The target is Aspartate dehydrogenase domain-containing protein.

Target sequence: MKIYIPSGAIAGIDGVKSANIAAVESVTLTTTKNPGGLGVDANKKTVLYEGPAREAVRKFPANVNVAATLSLAGIGLDKTKVRIIADPKVKNNIHEISVRGDFGELKTRVENVPSPRNPKTSYLAALSAIATLKRITEAVKVGT

Starting binder: HLDLSRIYFEYGDLEGIVVEIDGDKIRARLTKDLATGKPVNKYLTIDLSSAKSYHIAAREKDGKEEPVLHVNAEDADVEEEDIN

The predicted pose of the binder on its target:
């Protein structure tokens, strides 16, 4: 059985997969959301969590998909670091990835517009699923 | 230029194939109601961003791997069109 996991609300999964062919020193996901989207009451930018992805997915269910996708493409739930930031000035969810290793350094940043009729999700997540379907059917595949 | 007939589609208990992708919308031809076992002959167009959940997995049927787009039918924005 094959499972196709779209990149969802993050970017650079192709680079993460490529970097992971060689030695990888660190993989970090930083997610920044409005406090309301995290279910907390914060008046200023606050780091709510910093640690392994495995604990982050239990504590922050809304981050499960992005943390799991990155961990599977990279160095796993125990070695992937996740930082969760509540920021009252942020309107759209932000996911940033930082990877260092033998290949060098990769950084990506996505500021996500919510889905118009499903604002709990990022529009890019649905678009990435559609791109995945297209990739399955394409004769010429571009990217990793 | 895309051969979409390689992608199968499930929407709740309704089964079919993807026939068109138009931007952020997917059009499928429904062929069977899995709950009743009866044939269905409709088009369904879905705004995938409106769905609560979906996933893509390959199933095995008659020795072939078939990619399937699974969509949770709860509260998704869809349009149905009968085929006569």
């Amino acid at each position: 059985m094959k499972i196709y996991i779209p990149s969802g609300a993050i970017a650079g999964i192709d680079g993460v997969k490529s970097a992971n062919i060689a030695a990888v020193e660190s993989v970090t996901l930083t997610t920044t959301k409005n406090p309301g989207g995290l279910g907390v009451d914060a008046n200023k930018k606050t780091v709510l969590y910093e640690g392994p992805a495995r604990e982050a997915v239990r504590k922050f269910p809304a981050n499960v998909n992005v943390a799991a996708t990155l961990s599977l493409a990279g160095i796993g739930l125990d070695k992937t670091k996740v930082r969760i930031i509540a920021d009252p000035k942020v309107k759209n969810n932000i996911h940033e990835i930082s990877v260092r290793g033998d290949f060098g350094e990769l950084k990506t940043r996505v500021e996500n517009v919510p889905s118009p009729r499903n604002p709990k999700t990022s529009y890019l997540a649905a678009l990435s699923a559609i791109a995945t379907l297209k990739r399955i059917t394409e004769a010429v595949k571009v990217g990793t | 230029h895309l051969d979409l007939s390689r992608i199968y589609f499930e929407y709740g208990d309704l089964e079919g194939i993807v026939v068109e992708i138009d931007g952020d919308k997917i059009r499928a031809r429904l062929t069977k109601d899995l709950a009743t076992g009866k044939p269905v002959n409709k088009y369904l167009t879905i705004d995938l961003s409106s769905a609560k959940s979906y996933h893509i997995a390959a199933r095995e049927k008659d020795g072939k791997e078939e990619p399937v787009l699974h969509v949770n039918a709860e509260d998704a924005d869809v349009e149905e069109e009968d085929i006569n």

Every structure and binding outcome here is computed, and none has been measured.

Does pairing I56H with A57F favour or disfavour binding? In the starting binder, our first baseline, strand residue I56 forms a backbone hydrogen bond with target Y4 and nestles against Y4, A129, T132 and L133, while binder A57 grazes target K2, I3 and Y4. The pair is predicted to disfavour binding strongly. No reliable pose emerges, perhaps because polar histidine suits this greasy patch poorly or phenylalanine crowds the strand.

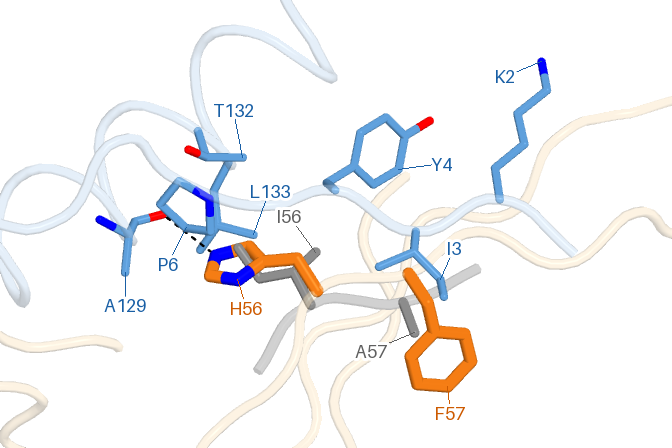
I56H and A57F near target Y4, A129, T132 and L133, with old side chains gray, new ones orange and target residues blue. Throughout, dashed lines are the polar contacts of just the one model drawn; the text follows the consensus of the predictions, so the two can differ.

Should we worry about D77Q, in a binder loop where aspartate forms a salt bridge with target R117? Yes, binding is predicted to worsen. Glutamine finds no lasting partner, probably because it lacks the charge that attracts arginine.

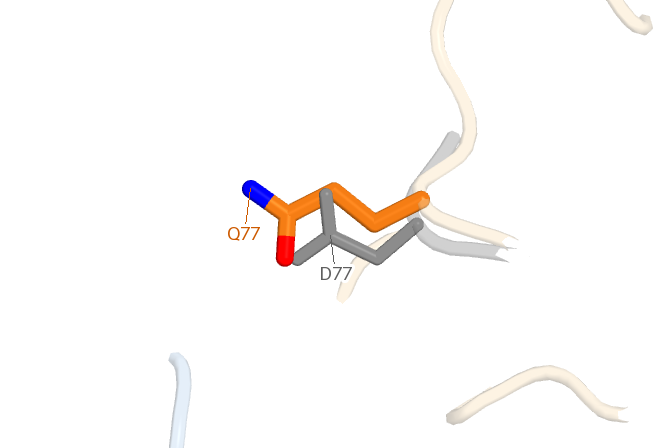
D77Q, with the old binder laid onto the new pose.

Is a design with G23H and Y54K predicted to bind more tightly or more loosely? The binder's loop G23 brushes target I130, and its strand residue Y54 rests on target A129. Predicted binding is far looser. Histidine only skims target Y123, L127 and I130, and lysine makes no stable contact. Lost aromatic packing or lost glycine flexibility could be responsible.

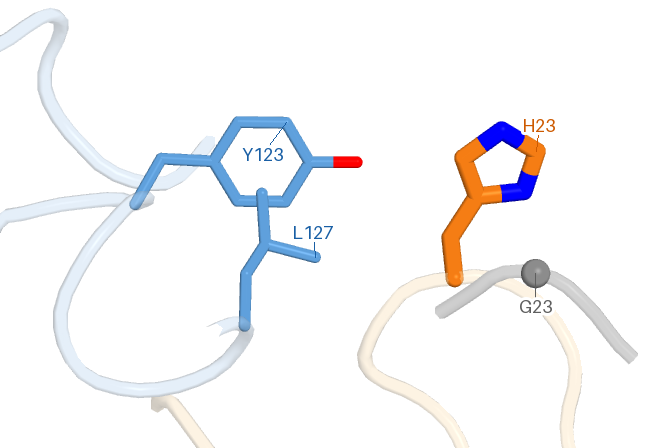
G23H beside target Y123 and L127.

Is binding gained or reduced with L2Y and I17K? The binder's loop L2 lies against target K134, while its strand residue I17 has no regular target partner. Predicted binding is gained, and this design becomes the baseline. Tyrosine keeps target K134 and reaches T137 and E138, whereas binder K17 stays off the interface. The ring's broader surface may help, though neither replacement is tested alone.

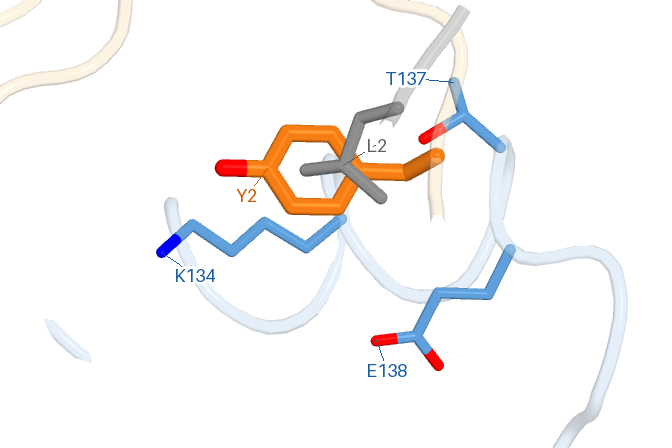
L2Y beside target K134, T137 and E138.

Does L48Y favour or disfavour binding, given that this binder loop leucine lightly touches A126, A129 and I130 on the target helix? It heavily disfavours modelled binding. The binder cannot be placed with confidence, suggesting that tyrosine is too bulky or polar for this nonpolar spot.

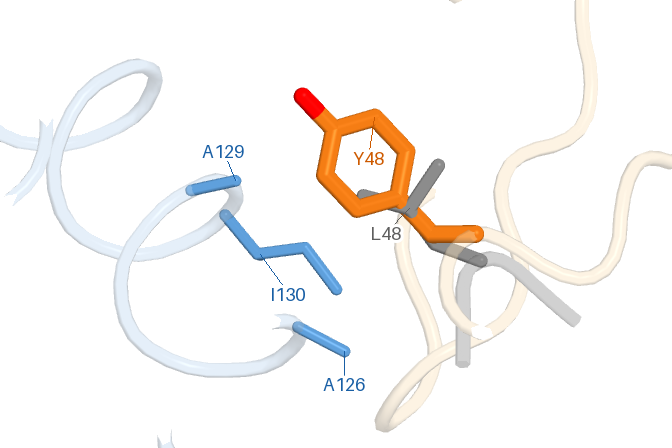
L48Y beside target A126, A129 and I130.

Is L69F cause for concern, on a binder strand where leucine meets target L133? Yes, binding is expected to be much weaker. Phenylalanine still meets L133, but binder L48 takes over from binder I26 against target I130. The larger ring may disturb the surrounding packing.

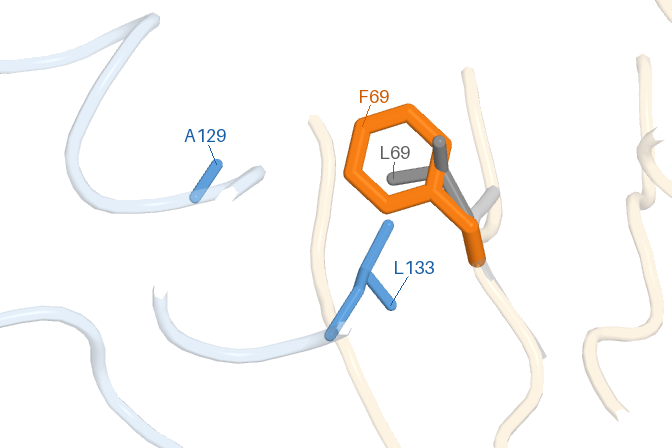
L69F beside target A129 and L133.

Would I56L with D77Q be expected to tighten or loosen binding? Binder I56 sits among target Y4, A129, T132 and L133, and binder D77 pairs with target R117. Predicted binding loosens greatly. Leucine keeps the backbone bond to Y4 but loses A129, and glutamine trades the salt bridge for a hydrogen bond. D77Q alone costs less on the earlier baseline, hinting that isoleucine's shape matters too.

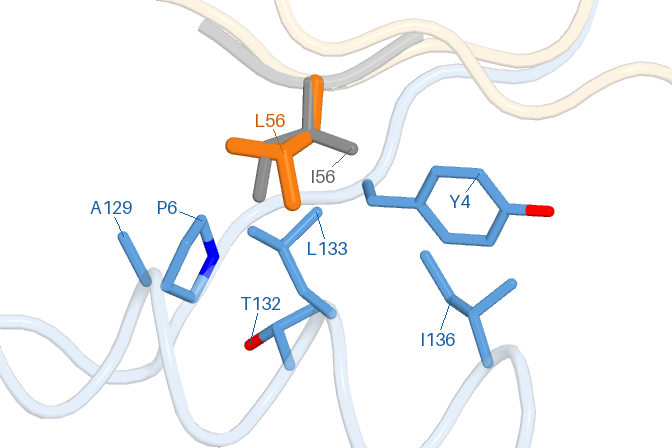
I56L among target Y4, A129, T132 and L133.

Is binding gained or reduced with L48A and E65K? Binder L48 skims target A126, A129 and I130, and the binder's strand residue E65 forms a salt bridge with target K2. Computed binding is sharply reduced, with no dependable pose. Alanine may leave a hollow, and lysine may repel K2, but the effects cannot be separated.

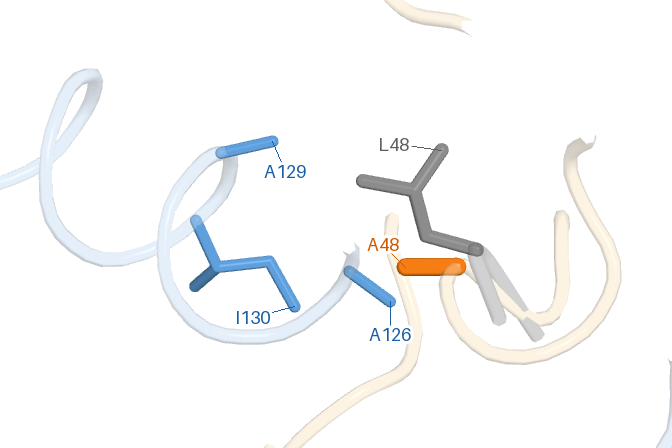
L48A beside target A126, A129 and I130.

Does V68I favour or disfavour binding, at a binder strand position with no lasting target contact? It favours predicted binding and joins the baseline. Isoleucine also stays off the interface, yet binder D3 and R6 gain hydrogen bonds to target T137, and binder L48 settles on target A126. Meanwhile binder Y2 releases target T137 and E138. The benefit is presumably indirect, through adjusted packing within the binder.

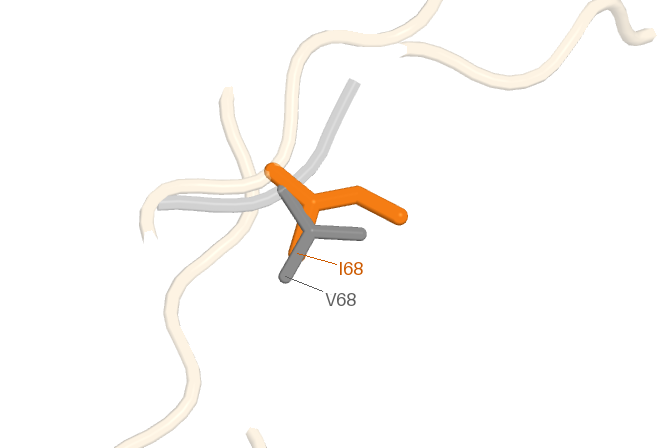
V68I, with no target residue close enough to draw.

Should we be uneasy about K52Y with A57D? The binder's loop K52 grazes target N118, and its strand residue A57 leans on target M1. Yes, binding is predicted to weaken. Tyrosine still only grazes N118, while aspartate loosens the contact with M1. A charge may be unwelcome beside methionine, although either replacement could contribute.

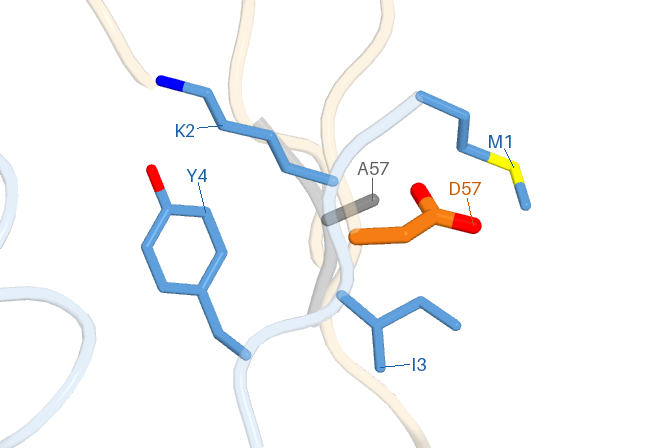
A57D beside target M1, K2, I3 and Y4.

Is the R59K design expected to bind more tightly or more loosely, given that this binder strand arginine just reaches target M1? Neither; it is predicted to bind about as well, and the baseline stays. Lysine has no steady partner, and binder E65 slips off target I136. Keeping the charge at a peripheral position probably changes little.

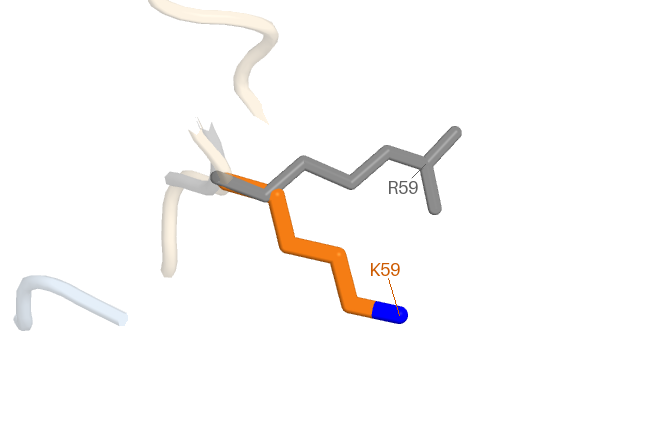
R59K, with no target residue near enough to show.

Is binding gained or reduced with I21V and K52P? The binder's strand residue I21 spans target I130 and K134, while its K52 brushes target N118. Modelled binding is reduced. Valine keeps only I130, and proline has no persistent contact. Shorter reach or a stiffer loop might explain the loss.

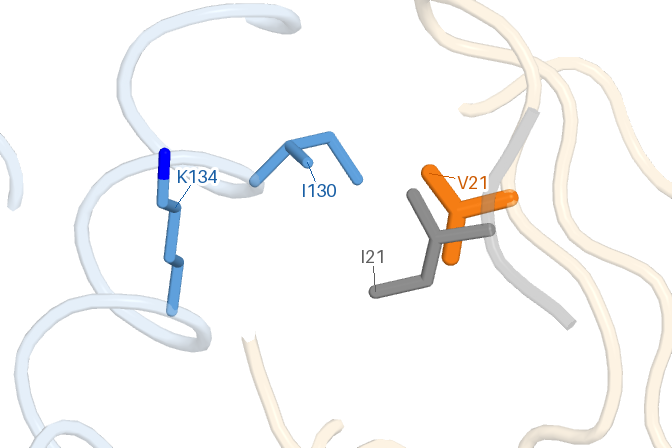
I21V beside target I130 and K134.

Does I26F favour or disfavour binding, where the binder's strand isoleucine lightly meets target I130 and L133? It strongly disfavours predicted binding. Phenylalanine presses against both, but binder D24, L48 and S49 lose interactions with target Y123, A126 and S115, respectively. The bigger side chain seems to gain local contact at its neighbours' expense.

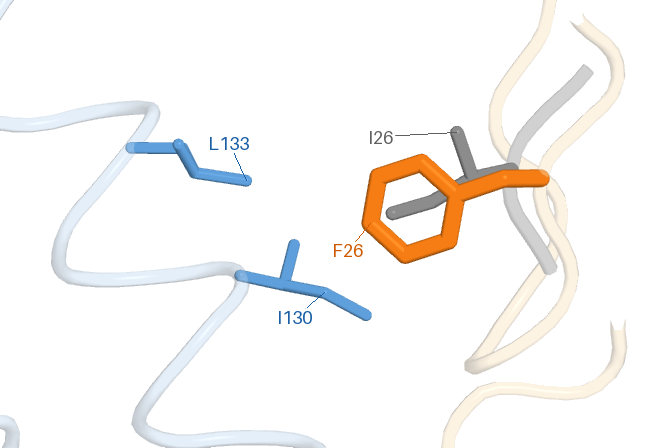
I26F beside target I130 and L133.

Need we worry about I7L with D24E, both in binder loops? The isoleucine rests on target L133 and T137, and the aspartate hydrogen-bonds to target Y123. Yes, binding is predicted to worsen greatly. Both new residues keep those contacts, which leaves the result unexplained locally, although binder D3 and R6 lose their hydrogen bonds to target T137.

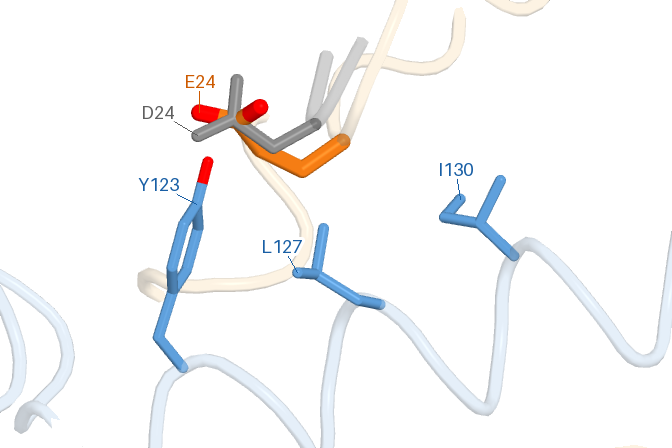
D24E beside target Y123, L127 and I130.

Would A51M with A58D make modelled binding tighter or looser? The binder's loop A51 skims target N118, while its strand residue A58 bonds backbone to backbone with target K2 and touches target Y4. Much looser, by prediction. Methionine adds no contact, and aspartate gains a hydrogen bond to Y4, but the bonds to target T137 disappear. A larger, charged residue on the paired strand may shift the binder.

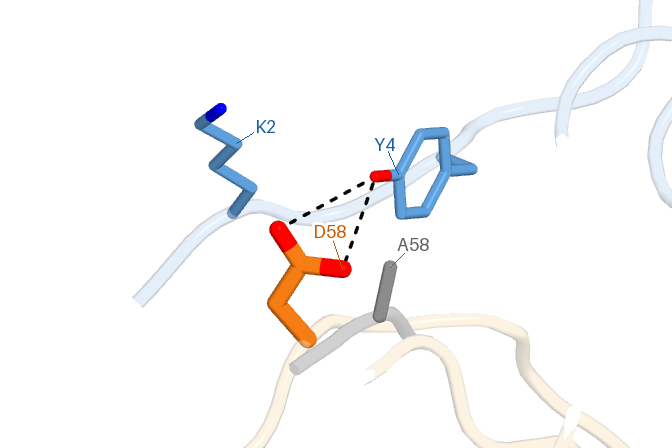
A58D beside target K2 and Y4.

Is binding gained or reduced with H1D and E65D? The binder's terminal H1 brushes target T137, E138 and A139, and its E65 engages target K2, Y4 and I136. Neither; predicted binding is essentially unchanged, so the baseline stands. Binder D1 remains marginal, while binder D65 loses I136 but keeps the salt bridge to K2 and hydrogen bond to Y4. Charge appears to matter more than length here.

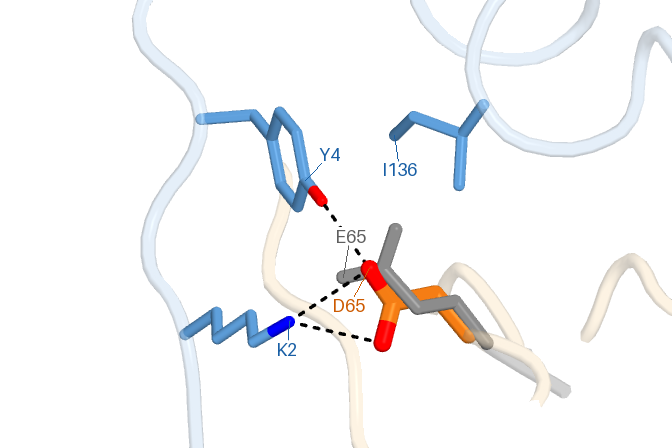
E65D beside target K2, Y4 and I136.

Do Y11F and H70F favour or disfavour binding, when neither binder strand residue steadily touches the target? Together they favour computed binding, and both enter the baseline. Binder F11 stays off the interface, and binder F70 only grazes target M1. Elsewhere, binder I26 settles against target I130 and binder Y54 hydrogen-bonds to the backbone of target A126, while hydrogen bonds to target Y123 and S115 vanish. The less polar rings may adjust the binder's fold, but neither can be credited alone.

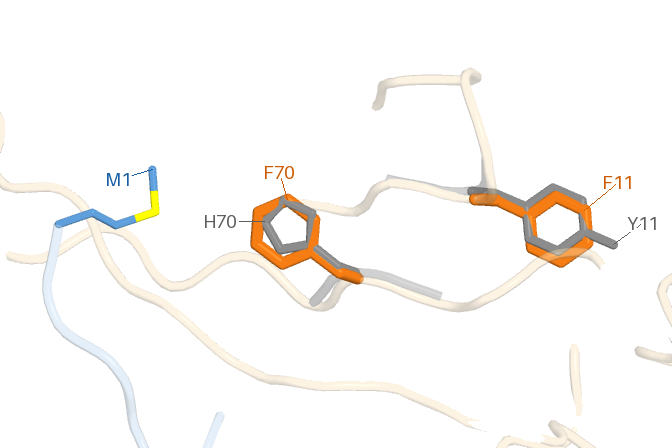
H70F and Y11F, with target M1.

Should A58Q worry us, given that the binder's alanine pairs with the backbone of target K2 and lies against target Y4? Yes, predicted binding falls steeply. Glutamine keeps both contacts and hydrogen-bonds to Y4, but binder E65 loses its own bond to that tyrosine. Together with the A58D design, this suggests that the position needs a small side chain.

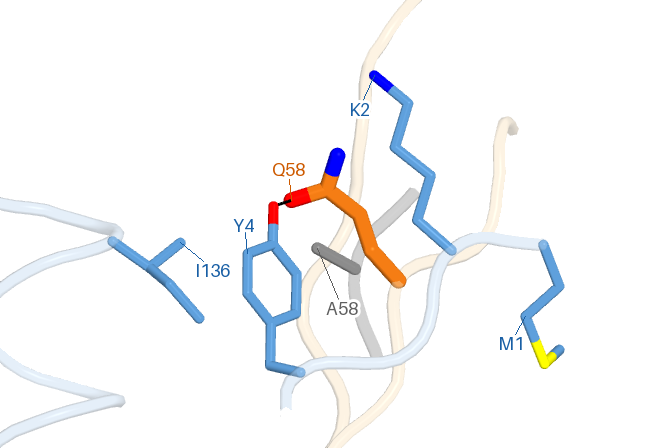
A58Q beside target M1, K2, Y4 and I136.

Is a design with R59D and L69T predicted to bind more tightly or more loosely than the baseline? On the binder's strands, R59 brushes target M1 and L69 rests on target L133. Computed binding is far looser, with no trustworthy pose. Small, polar threonine may cover L133 poorly, though the charge reversal could also matter.

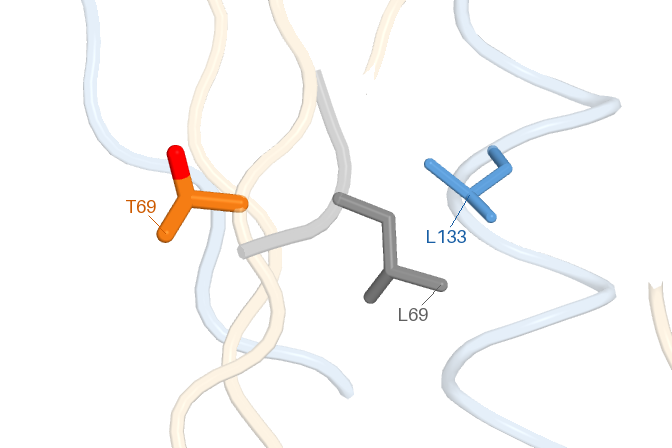
L69T near target L133, with the variant laid onto the earlier design's pose.

The best design carries L2Y, I17K, V68I, Y11F and H70F, and is predicted to bind far better than the start, with a confidently modelled interface.

Final binder: HYDLSRIYFEFGDLEGKVVEIDGDKIRARLTKDLATGKPVNKYLTIDLSSAKSYHIAAREKDGKEEPILFVNAEDADVEEEDIN

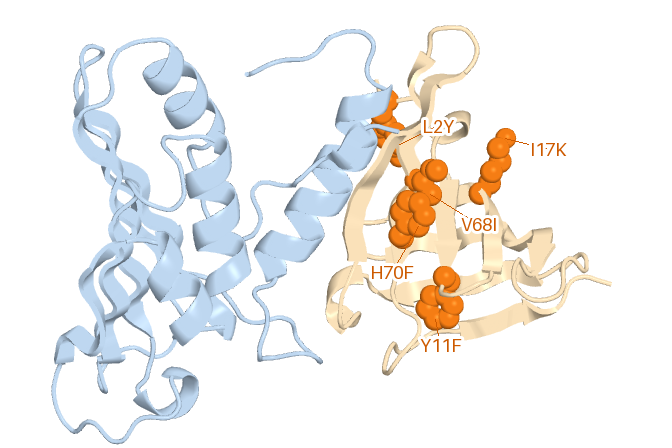
The final complex, with the target pale blue, the binder pale orange and side chains that differ from the start as orange spheres.

The predictions favour a binder strand that pairs with target K2 and Y4, carrying isoleucine at 56 and a small alanine at 58. Against the target helix from A126 to T137, they favour medium-sized aliphatic side chains at binder positions 7, 21, 26, 48 and 69, with tyrosines retained at 2 and 54. Acidic residues at binder 65 and 77 suit target K2 and R117.

They disfavour aromatic bulk at binder 26, 48 and 69, larger polar residues at 58, and removal of those acidic charges, though the evidence at 2, 7, 21, 54, 56 and 65 comes only from paired replacements. The predicted gains come from preserving the central contacts while changing residues at the rim of the interface or away from it.